The target is thioredoxin domain-containing protein 17: MASCEEVSVSGYAEFTSAVRRLQGREIFALFSGSKDAGGESWCPDCVAAEPVVRSALNTLPEGAVFIYCQVGDRAYWKNKDNEFRKQLQLTAVPTLLKYGSPQKLVEEECLKPELVSMLFSED

The starting binder is an antibody Fv: VH: QVQLQQSGAELVKPGASVKLSCKASGYDFTDSKMYWVKQRPGQGLEWIGEIKPDSGATNFNEKFKSKATLTVDKSSSTAYMQLSSLTSEDSAVYYCTRSPVFLYWGQGTLVTVSA VL: DIQMTQSPASLSVSVGETVTITCRASENVFKSVAWYQQKQGKSPQLLVYATDILVDGVPSRFSGSGSGTQYSLKINSLQSEDFGSYYCQHNYQTPWTFGGGTKLEIK

Predicted structure:
């Protein structure tokens, strides 16, 4: 399979700019607690989910874009009024979704390899 | 270093209650679910339930719903499990373990129910 | 509830042999299977999750595989420190259930 296009963003403003730039494309996004200076997310579930999600990227539809979005540090995410919670109705990290669709996986669902593949393939 | 330090062994009488503790260190206590697991000698492992330390929200294995109560004290980074109406079937080692999956385990607390 | 049927219940093997432990789920668990090692008197330790992802620090002689309802843990070239009990577990939907265990004894 052809490799997918990946876009990495940090924070809500960069995420919305990326989505606007990619208008018309199928967009799948993983929202993850931001990585610290050591290169690892503060969110342990996000650390475990990332390899599961990345191993499934080859099942994305041709022409789709994968956005890896760091949502912010722990304090930002724990604030219930943050932009991701209010504007995208995200309730947890990790969250994997198809943008513009109700299809999503949250928390431990992102650790389930075939659910990730099913989300990526034509649903 | 992530560590889960459990309270010491308990010898209790049938019909009593016991409250076990699990003190977390080496991470932000509110980042991860805490699970509780039962192991009887020569038998397998059973998931009892889980608690989200941030919200206090719980989810239980139906088998243990009336037996176990889960709480947390965020100020001390400690999770608690109370077992009520103890019988000989409750004699076991009880573990606390932390997400993702069951990655980090406490050392276990032996509970012995004896007349 | 999803049942995990693990086999064999015990196994006596020599150092250097290859061991396969199997676990069958009563319904599809979508590769949401983990494997644990428990040495005598110690807590369980996670070896593998999501069927085939090794936890950092776990020796590469351990490997997981499977899909649907059938899953395996394989230990190549068994070492003396590998004896103990092994458990599979699904984490697809609650309750999180474990297999009955496999006691691995050194011959």

The site is largely helical. It offers acidic residues (D45, E107, E108, E114), basic ones (R74, K78, K112) and nonpolar surfaces such as A48, P51, V52, P113 and L115. Binder residues are marked VH or VL and numbered sequentially along each chain. All structures and binding outcomes here are computed, and none has been measured. Each step mutates the parent sequence, meaning the best design so far.

VH K52 forms a salt bridge with target E107. Does VH K52S make the binder stick better? No, predicted binding stays roughly where it was, and the parent sequence is kept. Serine makes no lasting contact, which suggests that this lysine's bridge adds little.

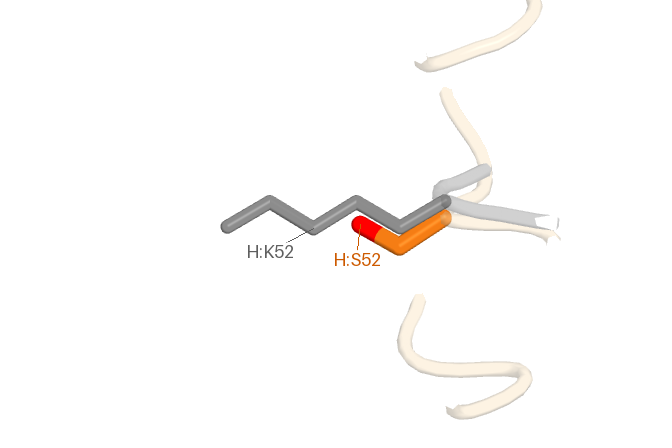
VH K52S, old binder overlaid on the new pose, has no target residue near enough to draw; close-ups show old side chains gray, new ones orange and target residues blue. The close-ups each come from a single predicted structure, whose polar contacts are dashed; only those that persist from model to model count as bonds in the text.

VH D28 pairs with target R74, and VH R98 rests against target P44. After VH D28S + R98H, does the binder attach better? No, it is predicted to attach less well. No reliable pose emerges, so contacts cannot explain the loss.

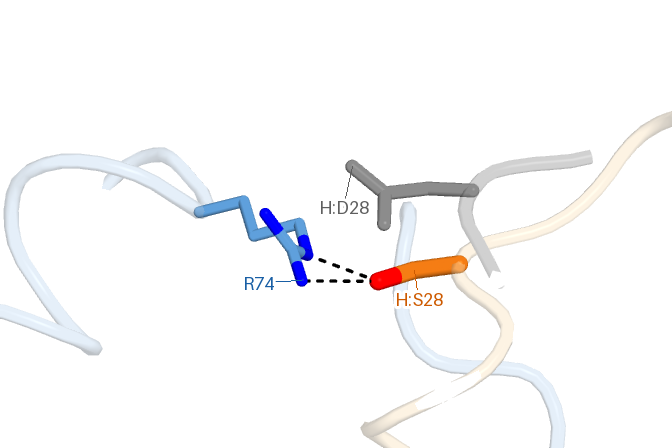
VH D28S with target R74.

VL F30 lies against target E114, while VL Q93 has no steady partner. What does VL F30Y + Q93K do to affinity? It leaves predicted affinity about the same. Tyrosine keeps the E114 contact and lysine finds no partner, so both changes seem to be merely tolerated.

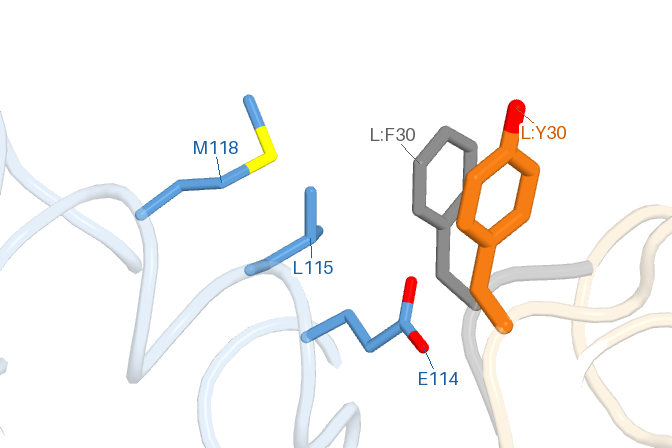
VL F30Y with target E114, L115 and M118.

VH D31 forms salt bridges with target R74 and K78, and VL A50 touches target P113. Is VH D31S + VL A50V bad news? Yes, predicted binding falls, and the pose is uncertain. Serine lacks the charge for those bridges and valine needs more room, so either could be responsible.

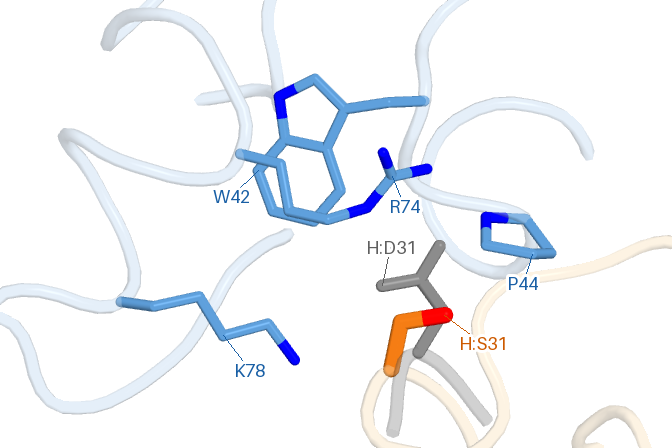
VH D31S, overlaid on the earlier pose, with target W42, P44, R74 and K78.

Does VH R98S + VL F30I, which replaces the residues touching target P44 and E114, improve binding? No, modelled binding hardly moves. VH S98 lets go of P44, but VH Y27 takes over that contact and VH S32 hydrogen-bonds to target D45. VL I30 touches target E114 and L115, while VL I53 loses target V52. Gains and losses may cancel.

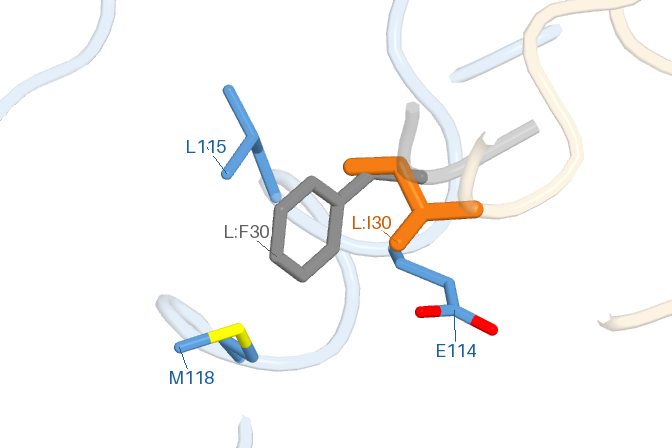
VL F30I with target E114, L115 and M118.

VH R98N + VL F30H replaces the same neighbours of target P44 and E114. Does the binder attach better afterward? Yes, it is predicted to, and both mutations join the parent sequence. VL H30 keeps a ring against E114 and adds a hydrogen bond that phenylalanine cannot make. VH N98 only grazes P44, while VH Y27 and S32 settle against it and S32 bonds to target D45. Much of that rearrangement also occurs in the previous step, so the histidine is a plausible contributor, though it is not tested alone.

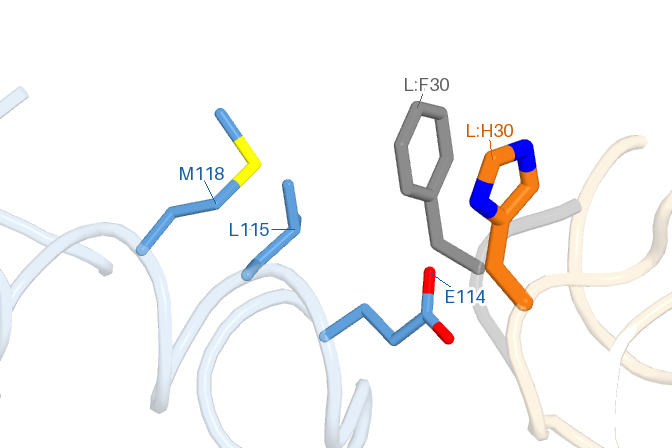
VL F30H with target E114, L115 and M118.

VH D28 still bridges to target R74, while VH K52 now only brushes target E107. What does VH D28Y + K52R do to affinity? It raises predicted affinity, and both mutations are carried forward. VH Y28 lies against R74 without a salt bridge, and VH R52 forms one with E107. Aromatic rings suit arginine's flat charged group, and arginine's reach may help at E107, but the credit cannot be divided.

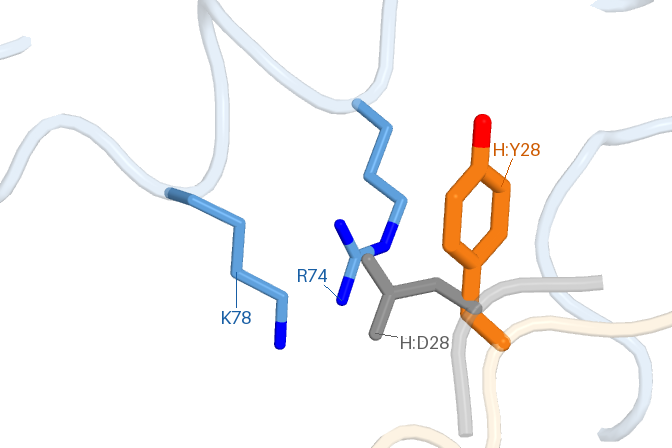
VH D28Y with target R74 and K78.

VH Y28 contacts target R74, and VL I53 covers target P51 and V52. Is VH Y28I + VL I53T bad news? Yes, predicted binding is far worse. The pose shifts, with VH I28 meeting target W42, R74 and W77 and VL T53 keeping only P51. VH D31 loses its salt bridges, which probably outweighs the new packing.

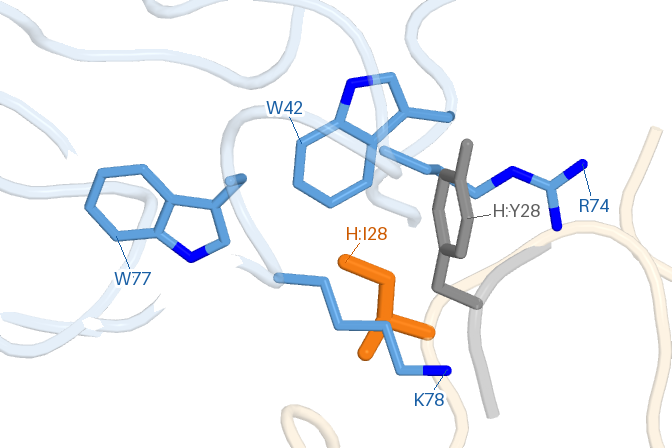
VH Y28I, old binder overlaid on the new pose, with target W42, R74, W77 and K78.

In the parent sequence, VH D31 pairs with target R74 and K78, and VL K31 lies along target P113 and E114. Does VH D31T + VL K31I make the binder stick better? No, it makes computed binding much worse. VH T31 touches target W42 instead, and VL I31 keeps only E114. Both mutations remove a charge that complements the target nearby, a likely cost.

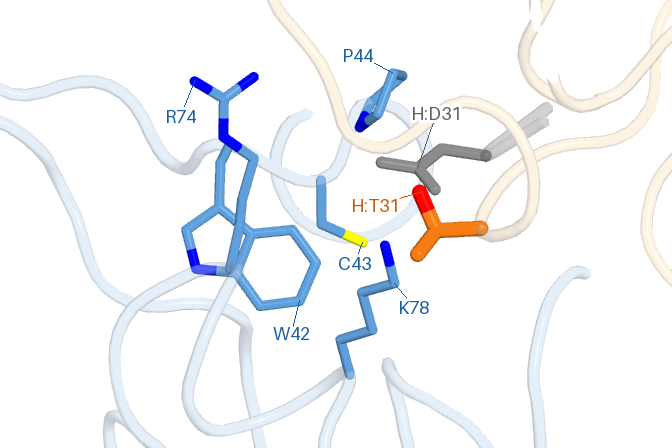
VH D31T with target W42, C43, P44, R74 and K78.

VL Y49, a framework residue, covers target A48 and V52 and hydrogen-bonds to the A48 backbone. After VH D31T + VL Y49K, which also replaces the partner of target R74 and K78, does the binder attach better? No, it is predicted to attach far less well. There is no trustworthy pose, but losing the aspartate and putting a charge on a nonpolar patch could both hurt.

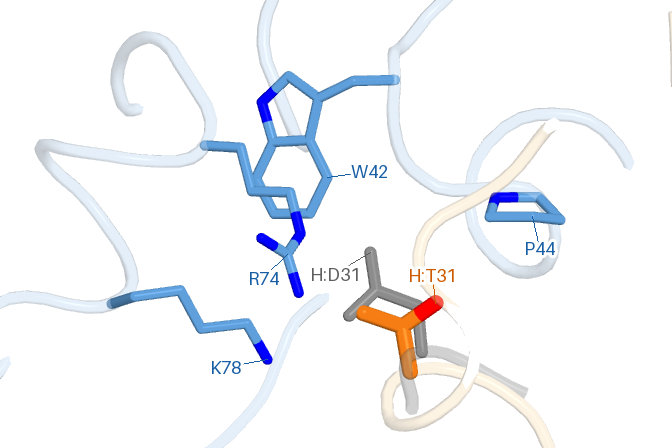
VH D31T, overlaid on the earlier pose, with target W42, P44, R74 and K78.

VH P100 nestles among target D45, E108 and L111, and VL I53 meets target P51 and V52. What does VH P100K + VL I53M do to affinity? It sharply reduces predicted affinity and leaves the pose unresolved. Despite the acids nearby, lysine may not fit where compact, rigid proline does, though methionine could share the blame.

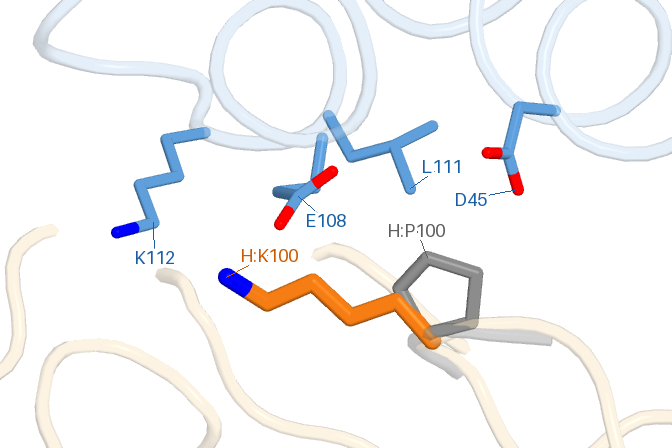
VH P100K with target D45, E108, L111 and K112.

Is VL Y49I, replacing only the tyrosine on target A48 and V52, bad news? Yes, modelled binding weakens. Isoleucine keeps V52 but loses both the packing and the hydrogen bond at A48, and VL K31 slips off target P113 and E114. New contacts elsewhere do not compensate, suggesting that the ring and its hydroxyl help seat the binder.

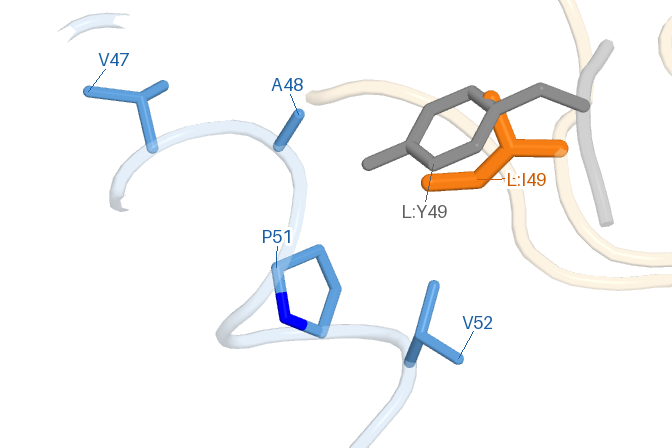
VL Y49I with target V47, A48, P51 and V52.

VH M34 has no steady contact with the target. Does VH M34T improve binding? No, predicted binding stays about level, and the mutation is dropped. Threonine also makes no lasting contact, which probably explains the indifference.

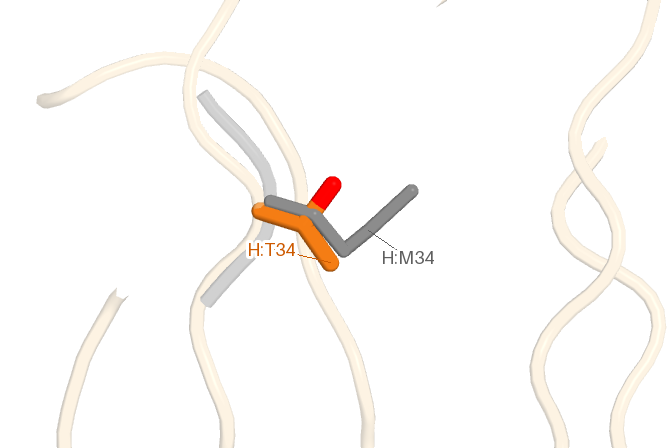
VH M34T, with no target residue near enough to draw.

VL K31 touches target P113 and E114, and VL A50 also meets P113. After VL K31D + A50I, does the binder attach better? No, it is expected to attach much less well. VL D31 scarcely reaches P113, while VL I50 touches both P113 and target V52, which VL Y49 loses. Repulsion from E114 and crowding by isoleucine are both plausible causes.

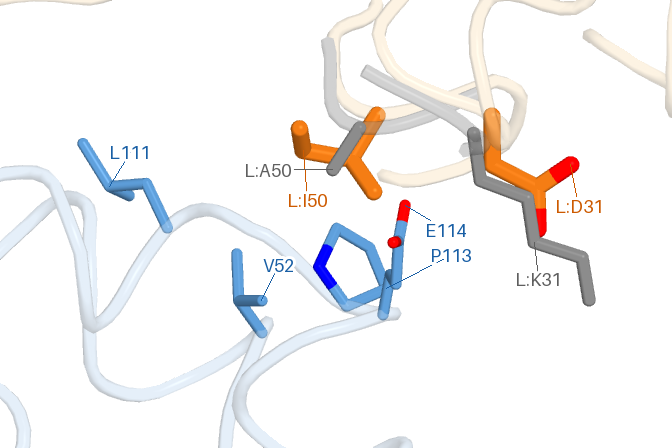
VL K31D + A50I with target V52, L111, P113 and E114.

VL N91 only skims target K112. What does VL N91S do to affinity? It leaves computed affinity essentially alone, so the parent sequence stands. Serine's contact is just as marginal, and neither side chain seems to contribute much.

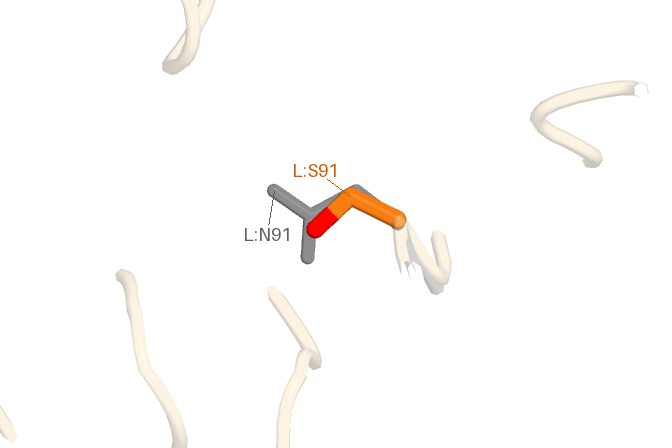
VL N91S, with no target residue near enough to draw.

VH Y28 rests on target R74, and VL Y49 on target A48 and V52. Is VH Y28H + VL Y49Q bad news? Yes, predicted binding declines. VH H28 keeps R74 and adds a hydrogen bond to it, while VL Q49 retains the A48 backbone bond but loses the packing. Together with VL Y49I, this suggests that the position needs both, although the histidine's effect is not separated.

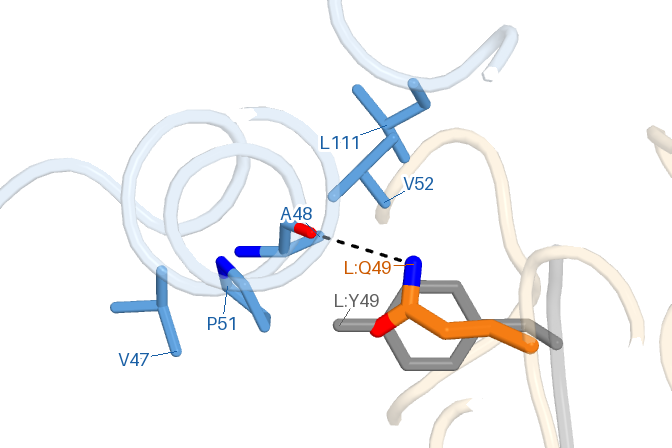
VL Y49Q with target V47, A48, P51, V52 and L111.

VL Y92 makes a backbone hydrogen bond with target K112. Does VL Y92W make the binder stick better? Yes, it improves predicted binding and is kept. The bond survives, and tryptophan adds packing against target K112 and L115. Its larger ring system probably covers more of their hydrocarbon surface.

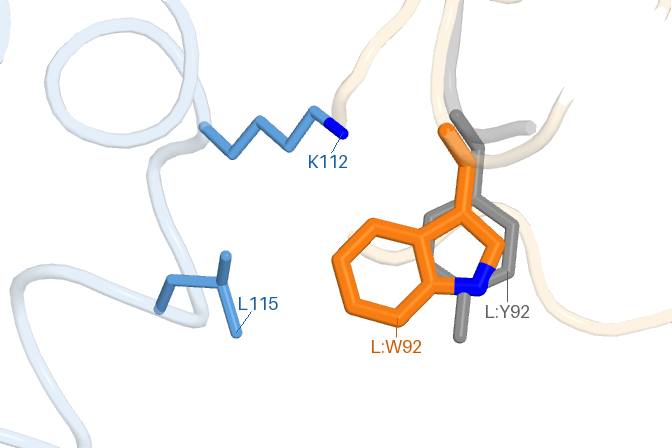
VL Y92W with target K112 and L115.

The best design overall carries VH D28Y + K52R + R98N and VL F30H + Y92W. It has a confidently modelled interface and is predicted to bind far better than the start.

Its sequence is: VH: QVQLQQSGAELVKPGASVKLSCKASGYYFTDSKMYWVKQRPGQGLEWIGEIRPDSGATNFNEKFKSKATLTVDKSSSTAYMQLSSLTSEDSAVYYCTNSPVFLYWGQGTLVTVSA VL: DIQMTQSPASLSVSVGETVTITCRASENVHKSVAWYQQKQGKSPQLLVYATDILVDGVPSRFSGSGSGTQYSLKINSLQSEDFGSYYCQHNWQTPWTFGGGTKLEIK

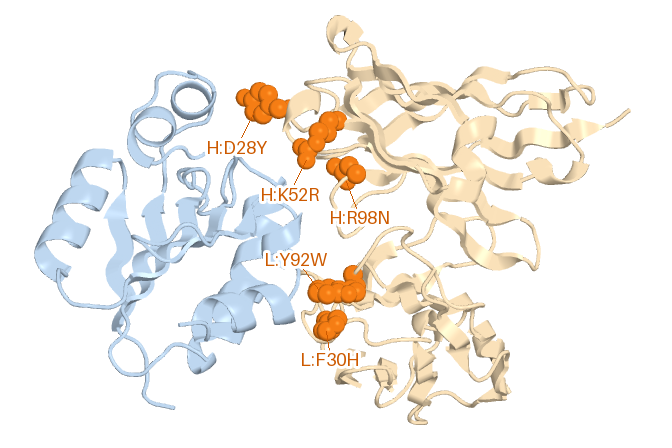
The whole final complex, target pale blue and binder pale orange, with side chains that differ from the start as orange spheres.

Against this target, the predictions favor matched charges: aspartate at VH 31 for target R74 and K78, arginine at VH 52 for target E107, and lysine at VL 31 beside target P113 and E114. VH K33 also bridges to target E108, though it is never varied.

They also favor rings at particular positions: tyrosine at VL 49 to cover target A48 and V52 and bond to the backbone, tryptophan at VL 92 for target K112 and L115, tyrosine at VH 28 against target R74, and histidine at VL 30 to bond with target E114. Compact VH P100 and VL A50, with nonpolar VL I53 on target P51, complete the interface. The preferences at VL 49 and 92 are clearest because single mutations support them, whereas the others rest on pairs.

The predictions argue against removing the charge at VH 31, replacing VL Y49 and, less certainly, placing an acid at VL 31 or bulk at VH 100 or VL 50. Extra contacts seem to be worth little when they displace the ones that anchor the pose.